Mutations in an antibody Fv modelled against copper-exporting P-type ATPase A

Target sequence, from Enterobacterales copper-exporting P-type ATPase A: MKKRILLLLALVLIAPRLWAENQKVTIDIKAMTCSLCVISINKALRSTDGVIKAKASLKTHQAEVIVPEGFDNQLLLTAISRTGYSGEIQGVVPAP

Starting Fv: VH: QVQLVQSGAEVKKPGSSVKVSCKASGGNFSNSIISWVRQAPGQGLEYLGEVLPRNDFKNYNKKFKGRVTITADKSTSTAYMELSSLRSEDTAVYYCARVDLDPEDGDETIDYWGQGTMVTVSS VL: DVVMTQSPLSLPVTLGQPASISCRSSQSVEDEDGNNLLNWFQQRPGQSPRRLIYKASNRDSGVPDRFSGSGSGTDFTLKISRVEAEDVGVYYCMQNLYYSTTFGQGTKLEIK

Backbone model:
Amino acid sequence: MKKRILLLLALVLIAPRLWAENQKVTIDIKAMTCSLCVISINKALRSTDGVIKAKASLKTHQAEVIVPEGFDNQLLLTAISRTGYSGEIQGVVPAP
Amino acid sequence: QVQLVQSGAEVKKPGSSVKVSCKASGGNFSNSIISWVRQAPGQGLEYLGEVLPRNDFKNYNKKFKGRVTITADKSTSTAYMELSSLRSEDTAVYYCARVDLDPEDGDETIDYWGQGTMVTVSS
Amino acid sequence: DVVMTQSPLSLPVTLGQPASISCRSSQSVEDEDGNNLLNWFQQRPGQSPRRLIYKASNRDSGVPDRFSGSGSGTDFTLKISRVEAEDVGVYYCMQNLYYSTTFGQGTKLEIK
Repeated sequence: MKKRILLLLALVLIAPRLWAENQKVTIDIKAMTCSLCVISINKALRSTDGVIKAKASLKTHQAEVIVPEGFDNQLLLTAISRTGYSGEIQGVVPAP
Repeated sequence: QVQLVQSGAEVKKPGSSVKVSCKASGGNFSNSIISWVRQAPGQGLEYLGEVLPRNDFKNYNKKFKGRVTITADKSTSTAYMELSSLRSEDTAVYYCARVDLDPEDGDETIDYWGQGTMVTVSS
Repeated sequence: DVVMTQSPLSLPVTLGQPASISCRSSQSVEDEDGNNLLNWFQQRPGQSPRRLIYKASNRDSGVPDRFSGSGSGTDFTLKISRVEAEDVGVYYCMQNLYYSTTFGQGTKLEIK
């Protein structure tokens, strides 16, 4: 398990880089159970400087956020906290 | 019947602050978005910011950079907008607007607008 | 900021005839679900604004069906199938996908 996680991180670090490659950040949002909450989470994420796109989902209890390479992903968690919810980064992958 | 009643017209000096109130009646104030929009004489509409009273979530137009403070008081169903460091170009009618949201799916229902509050900034 | 550009800025229309107002955004206002976060407002003389259309094509409750919205991405249209005297006023488009929310400059509709 740890060996495969280290391999995946190493592959990401050595993969060929494209110009200005964006990243998709997947964030788990605990206790997000209402549509009004989704609206505020979307607004908070979309109002954060550098965020390109953001979408929270009641179905998955997650948000997917598109940001530039080198973006400080802690800013996304701070943005979510403004809504009264808390997020946890589940994963970061290259975005097309 | 949802109604939004705003506080009365104000005349202010440059450098001072103004606080406009917007009292909502009817509907569910907590399950709404209260937005503030202004209109200078003969000009178009300009967004100032918004609040979702349910969780006190707020957004602001970045052009105002901390000059705008928006609050909501659920116990009185009243929203407030305060604009500080007033300048002559802040002379405008200030509107509050309310969009009620379905708590199940978040669909926007009907929007409502206050009557407007004229704020005149002159020396 | 996303710039919203309306045309025409002045629209004289004969009573009973159709009217069409264009709104163009400097960036796509389509979200990840394909929703276009584009709204249309009407402001009659001396009155507060009133929302007519949200999400590009959905009429607000109580808005007559002679009003319709269409378009996607960066190009949007508000149509009035048959202009009535009460339709006189200024019409604004607005996007609320990007921070900060921005309005078009307005289209003044008049009966000629």

The site centres on a target helix running from S35 to S47, flanked by R82 and T83 on one side and the I52 to K55 strand on the other. It is rich in lysine and arginine. Heavy-chain CDR-H2 lies across the helix and reaches R82, CDR-H3 meets the start of the helix, and the light chain faces R46 and the strand.

Binder residues are marked heavy-chain or light-chain, and numbering is sequential along each chain. All structures and outcomes here are computed predictions, not laboratory measurements.

Step 1. Introduced into the starting Fv, light-chain Y98W improves predicted binding. In CDR-L3, the tyrosine only grazes target I52, whereas tryptophan rests against it. The larger ring probably covers this hydrophobic side chain more fully. The variant becomes the current lead.

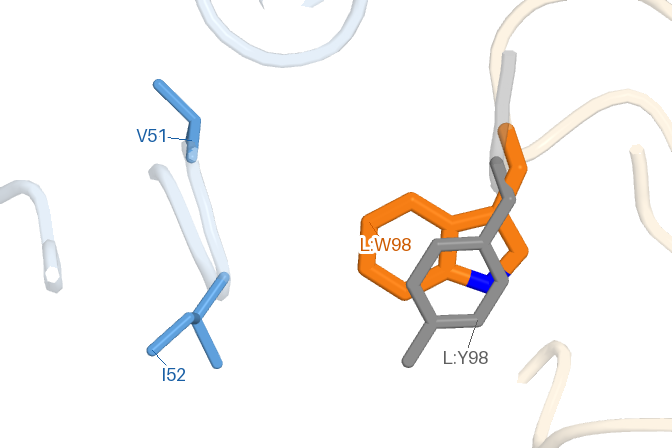
Light-chain Y98W beside target V51 and I52, with the old side chain in gray, the new one in orange and target residues in blue. The close-ups each come from a single predicted structure, whose polar contacts are dashed; a bond that most other predictions lack is treated as absent in the text.

Step 2. Against the current lead, heavy-chain E104D is predicted to be equivalent. Both residues hydrogen-bond to target S35 through the CDR-H3 backbone, which may explain why a shorter side chain matters little. The mutation is not kept.

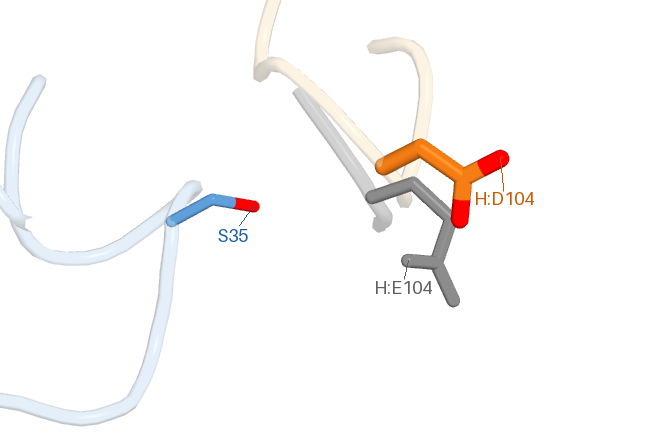
Heavy-chain E104D beside target S35.

Step 3. In the light-chain Y99H variant, the modelled interaction with the target is strengthened. Tyrosine and the smaller histidine both lie against target S47 from CDR-L3, so the contacts do not explain the gain. The mutation joins light-chain Y98W in the current lead.

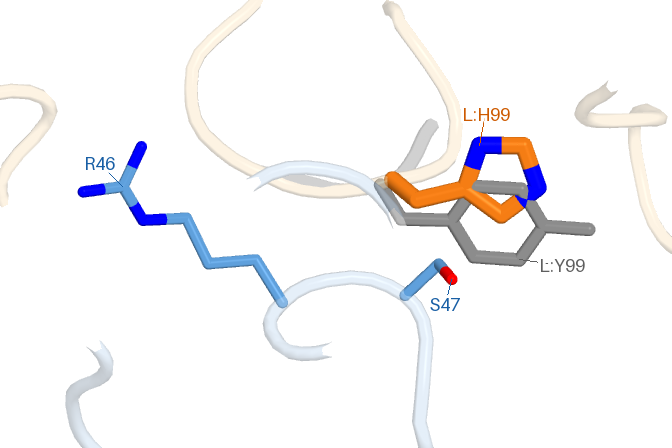
Light-chain Y99H beside target R46 and S47.

Step 4. Predicted binding, given heavy-chain D102F + light-chain L97D, drops sharply. In CDR-H3, phenylalanine covers target C34, S35 and L36, where aspartate only brushed L36. The new CDR-L3 aspartate keeps leucine's contact with target R46 and adds a salt bridge. Nearby light-chain residues gain contacts, but heavy-chain P103 loses its backbone hydrogen bond to target S35, and light-chain H99 leaves target S47. These losses, or the cost of partly burying a charge, may outweigh the gains. The two mutations cannot be judged separately, and neither is kept.

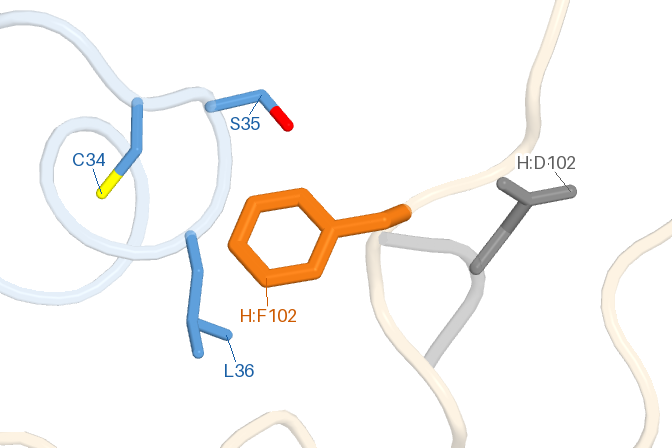
Heavy-chain D102F beside target C34, S35 and L36.

Step 5. Introduced together, heavy-chain N59V + light-chain D33T are a large setback for predicted binding. In CDR-H2, valine cannot make asparagine's hydrogen bond to target R82 and only skims S47. In CDR-L1, threonine gives up the salt bridge to target K55 and finds no lasting partner. Light-chain W98 also loses contact with target R46. Removing polar partners of the basic site is a likely cause, though each mutation's share is unknown. Both are discarded.

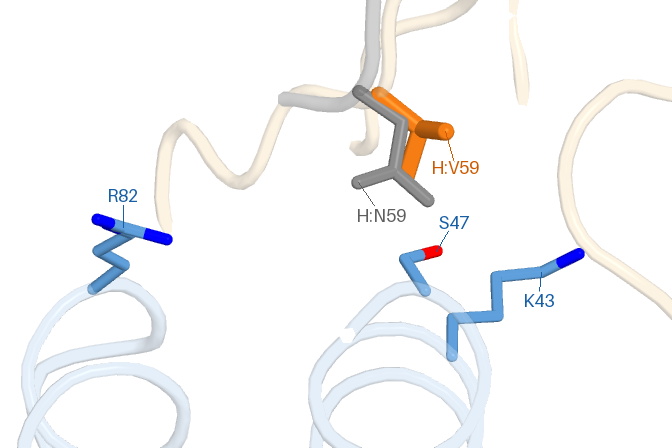
Heavy-chain N59V beside target K43, S47 and R82.

Step 6. Relative to the current lead, heavy-chain K58T is computed to bind about equally well. This CDR-H2 position reaches target R82 by a backbone hydrogen bond, which threonine retains. Light-chain E32 gains packing against target A54 without evident benefit. The current lead is unchanged.

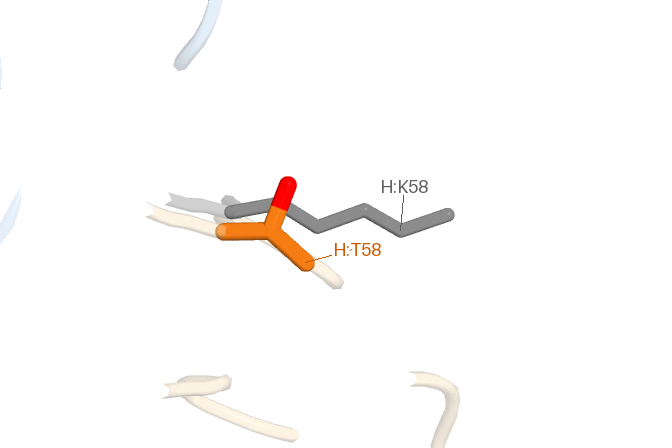
Close-up of heavy-chain K58T, with no target residue near enough to be drawn.

Step 7. In the heavy-chain L52S + light-chain L97I variant, the predicted interaction is greatly weakened. The CDR-H2 leucine lightly touches target L36 and S40, and the CDR-L3 leucine lies against R46. The variant cannot be placed reliably on the target, so its contacts are unknown. Serine removes hydrophobic bulk and isoleucine branches closer to the backbone, and either could disturb the fit. Neither is kept.

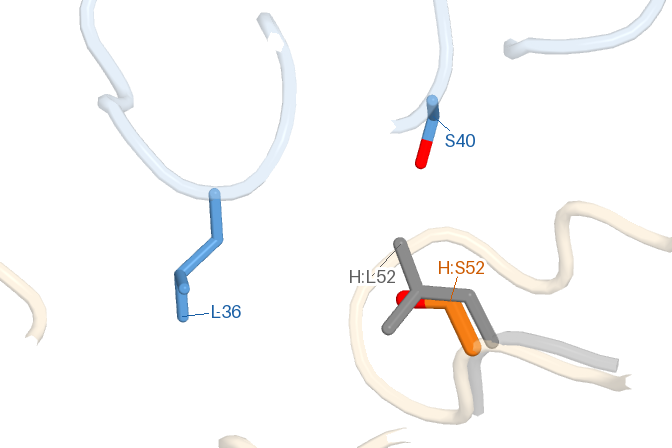
Heavy-chain L52S beside target L36 and S40.

Step 8. Expected binding, given heavy-chain F57T, falls steeply. The CDR-H2 phenylalanine sits among target S40, K43, A44, R82 and T83, bridging two helical segments. With threonine, no dependable binding arrangement emerges, plausibly because a small polar side chain cannot fill that space. Phenylalanine stays.

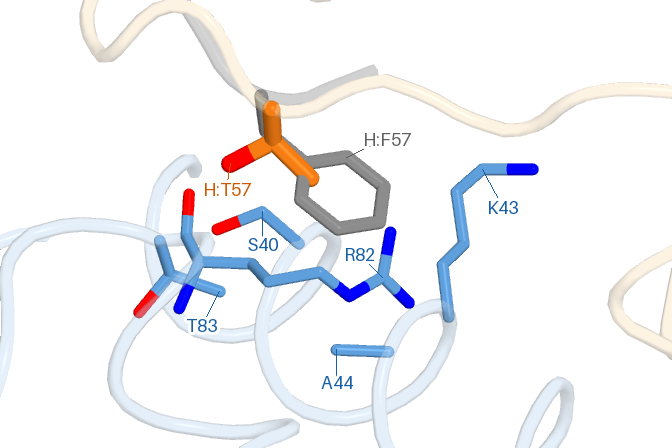
Heavy-chain F57T laid onto the earlier design's pose, with target S40, K43, A44, R82 and T83.

Step 9. Introduced into the current lead, heavy-chain E104Q is neutral for predicted binding. The backbone hydrogen bond to target S35 survives removal of the charge. Together with step 2, this suggests that neither exact length nor charge is important here. The mutation is not carried forward.

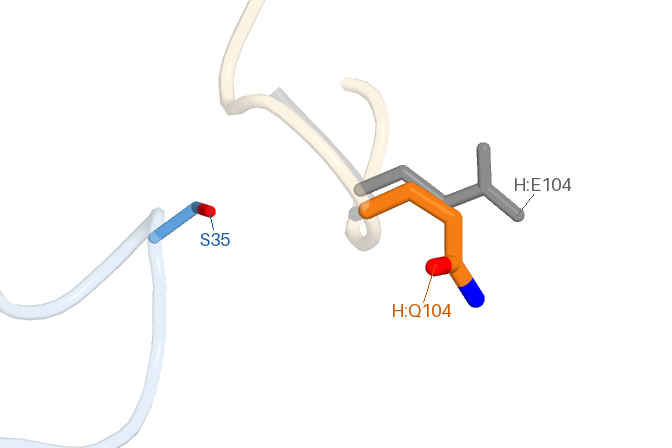
Heavy-chain E104Q beside target S35.

Step 10. Compared with the current lead, heavy-chain E50I + light-chain H99T is predicted to be far worse. In CDR-H2, isoleucine still touches target K43 but cannot replace glutamate's salt bridge. Threonine only brushes target R46 and S47, where histidine sat against S47. Leaving the lysine without its countercharge is a plausible cost, but the pair does not isolate it. Both are dropped.

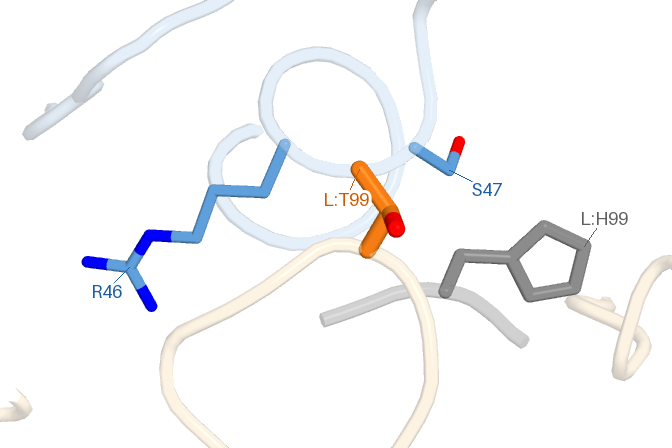
Light-chain H99T beside target R46 and S47.

Step 11. In the heavy-chain F57W variant, the modelled interaction is much weakened. Tryptophan retains phenylalanine's contacts with target S40, K43, A44 and T83 but loses R82, and heavy-chain N59 loses its hydrogen bond to that same arginine. The larger ring appears to disrupt the arrangement around target R82, so aromatic character alone seems insufficient. The current lead stands.

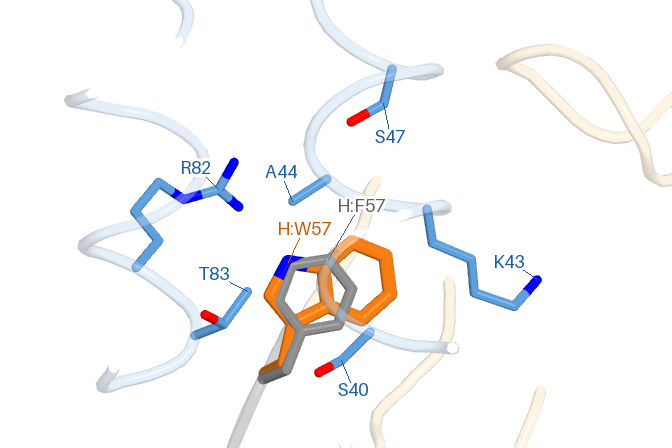
Heavy-chain F57W among target S40, K43, A44, S47, R82 and T83.

Step 12. Predicted binding, given heavy-chain E104L + light-chain E32Q, drops. Leucine preserves the backbone hydrogen bond to target S35. In CDR-L1, glutamine lies along target K53, A54 and K55 but lacks glutamate's salt bridge to R46 and hydrogen bond to the A54 backbone. Light-chain D33 gains packing against target K55. The lost bonds make the light-chain mutation the likelier cause, although it is not tested alone. Neither is kept.

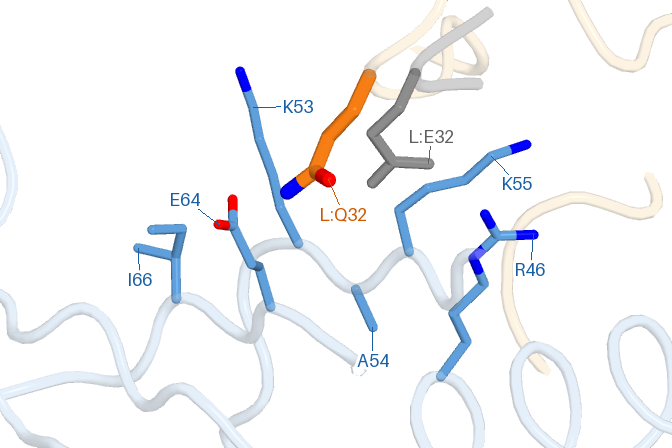
Light-chain E32Q near target R46, K53, A54 and K55.

Step 13. Introduced together, heavy-chain E50Q + heavy-chain E104N are a major setback for predicted binding. The original glutamates supply a salt bridge to target K43 and a backbone hydrogen bond to S35, respectively, while the variant's placement is too uncertain to assign contacts. Since heavy-chain position 104 tolerates aspartate and glutamine, suspicion falls on the lost charge at position 50, as in step 10. Both mutations are discarded.

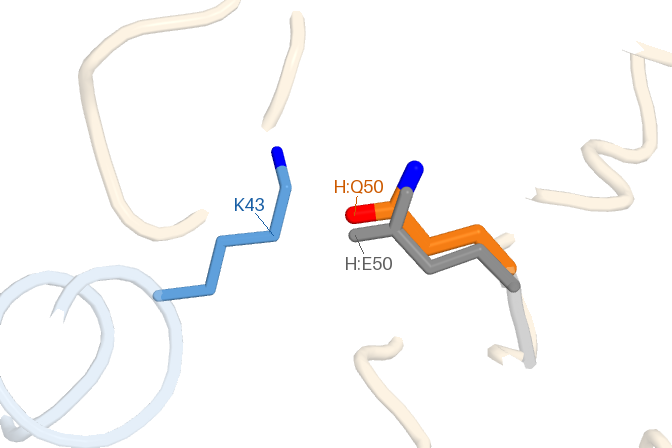
Heavy-chain E50Q beside target K43.

Step 14. Against the current lead, heavy-chain F57H is computed to be far worse. No reliable pose is found. Histidine is smaller and more polar than phenylalanine and probably suits the surface around target A44 and T83 poorly. With steps 8 and 11, this points to a need for both a particular size and a nonpolar ring. Phenylalanine is retained.

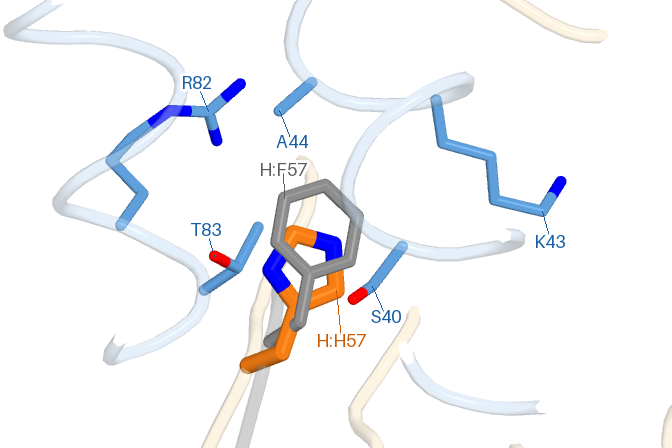
Heavy-chain F57H laid onto the earlier design's pose, with target S40, K43, A44, R82 and T83.

Step 15. In the heavy-chain R54V + light-chain H99G variant, the predicted interaction is strengthened. In CDR-H2, arginine's contact with target L36 gives way to valine's with C34. Glycine trades histidine's packing against target S47 for a hydrogen bond between its own backbone and that of target R46. Heavy-chain N55 also gains contact with target C37, and heavy-chain N59 a hydrogen bond to target S47. Less positive charge near a basic site may help, as may a more flexible CDR-L3, but neither mutation can be credited alone. Both enter the current lead.

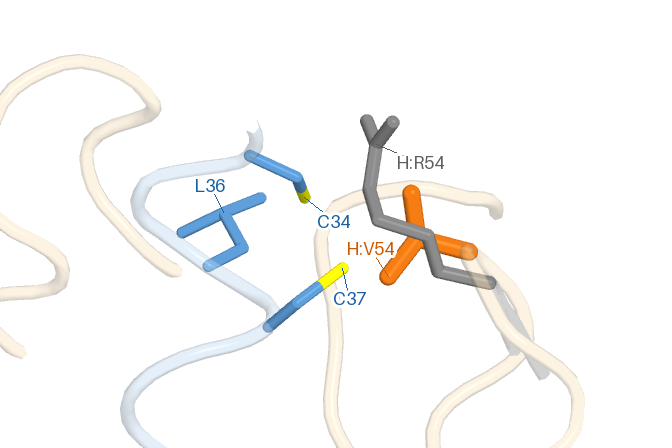
Heavy-chain R54V beside target C34, L36 and C37.

Step 16. Computed binding, given light-chain E32V, drops sharply. Valine still lies against target K53 and K55 but forms neither the salt bridge to R46 nor the hydrogen bond to the A54 backbone. Heavy-chain E104 also loses its bond to target S35, and light-chain W98 its contact with target R46. As in step 12, packing seems unable to substitute for the carboxylate. The mutation is not kept.

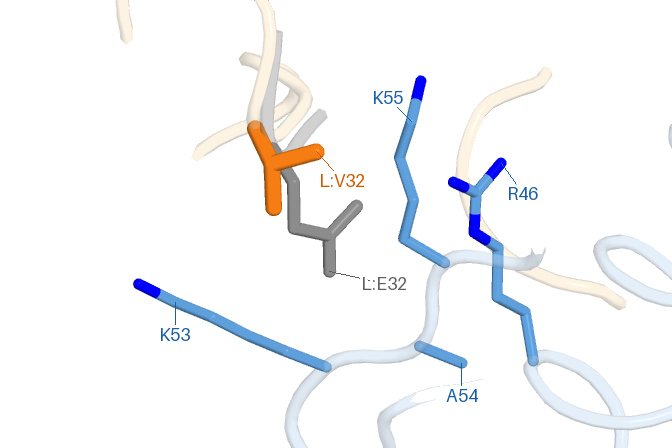
Light-chain E32V near target R46, K53, A54 and K55.

The best design is that of step 15, which carries heavy-chain R54V + light-chain Y98W + light-chain Y99G relative to the start. It is predicted to bind far better than the starting Fv, and its interface is modelled with confidence.

Final Fv: VH: QVQLVQSGAEVKKPGSSVKVSCKASGGNFSNSIISWVRQAPGQGLEYLGEVLPVNDFKNYNKKFKGRVTITADKSTSTAYMELSSLRSEDTAVYYCARVDLDPEDGDETIDYWGQGTMVTVSS VL: DVVMTQSPLSLPVTLGQPASISCRSSQSVEDEDGNNLLNWFQQRPGQSPRRLIYKASNRDSGVPDRFSGSGSGTDFTLKISRVEAEDVGVYYCMQNLWGSTTFGQGTKLEIK

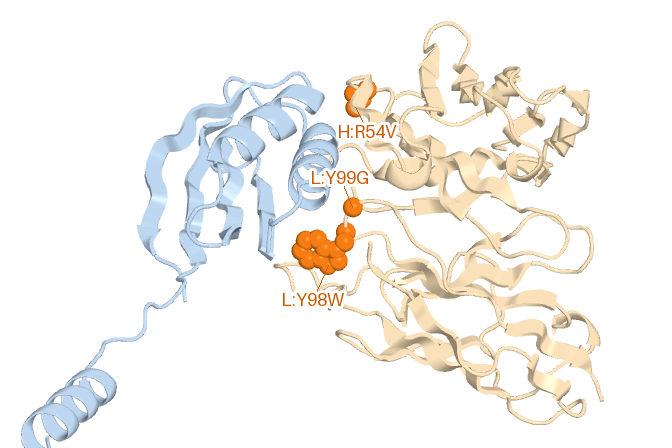
The whole final complex, with the target in pale blue, the binder in pale orange and side chains that differ from the start as orange spheres.

The predictions favor a closely fitted nonpolar ring surrounded by partners for the target's basic residues. Heavy-chain position 57 prefers phenylalanine strongly over threonine, histidine or tryptophan. Acidic side chains are favored at light-chain E32 opposite target R46 and, on evidence from paired mutations only, at heavy-chain E50 opposite target K43 and light-chain D33 opposite target K55. Paired evidence likewise supports keeping heavy-chain N59 for hydrogen bonding, and heavy-chain L52 and light-chain L97 for packing.

The predicted gains come from tryptophan at light-chain 98, against target I52, and from valine at heavy-chain 54 combined with glycine at light-chain 99. Heavy-chain positions 58 and 104 bond through their backbones and tolerate the single substitutions tried. The predictions disfavor neutralizing the acids that face these basic residues, resizing the central ring, or assuming that extra contacts will make up for disturbing existing ones.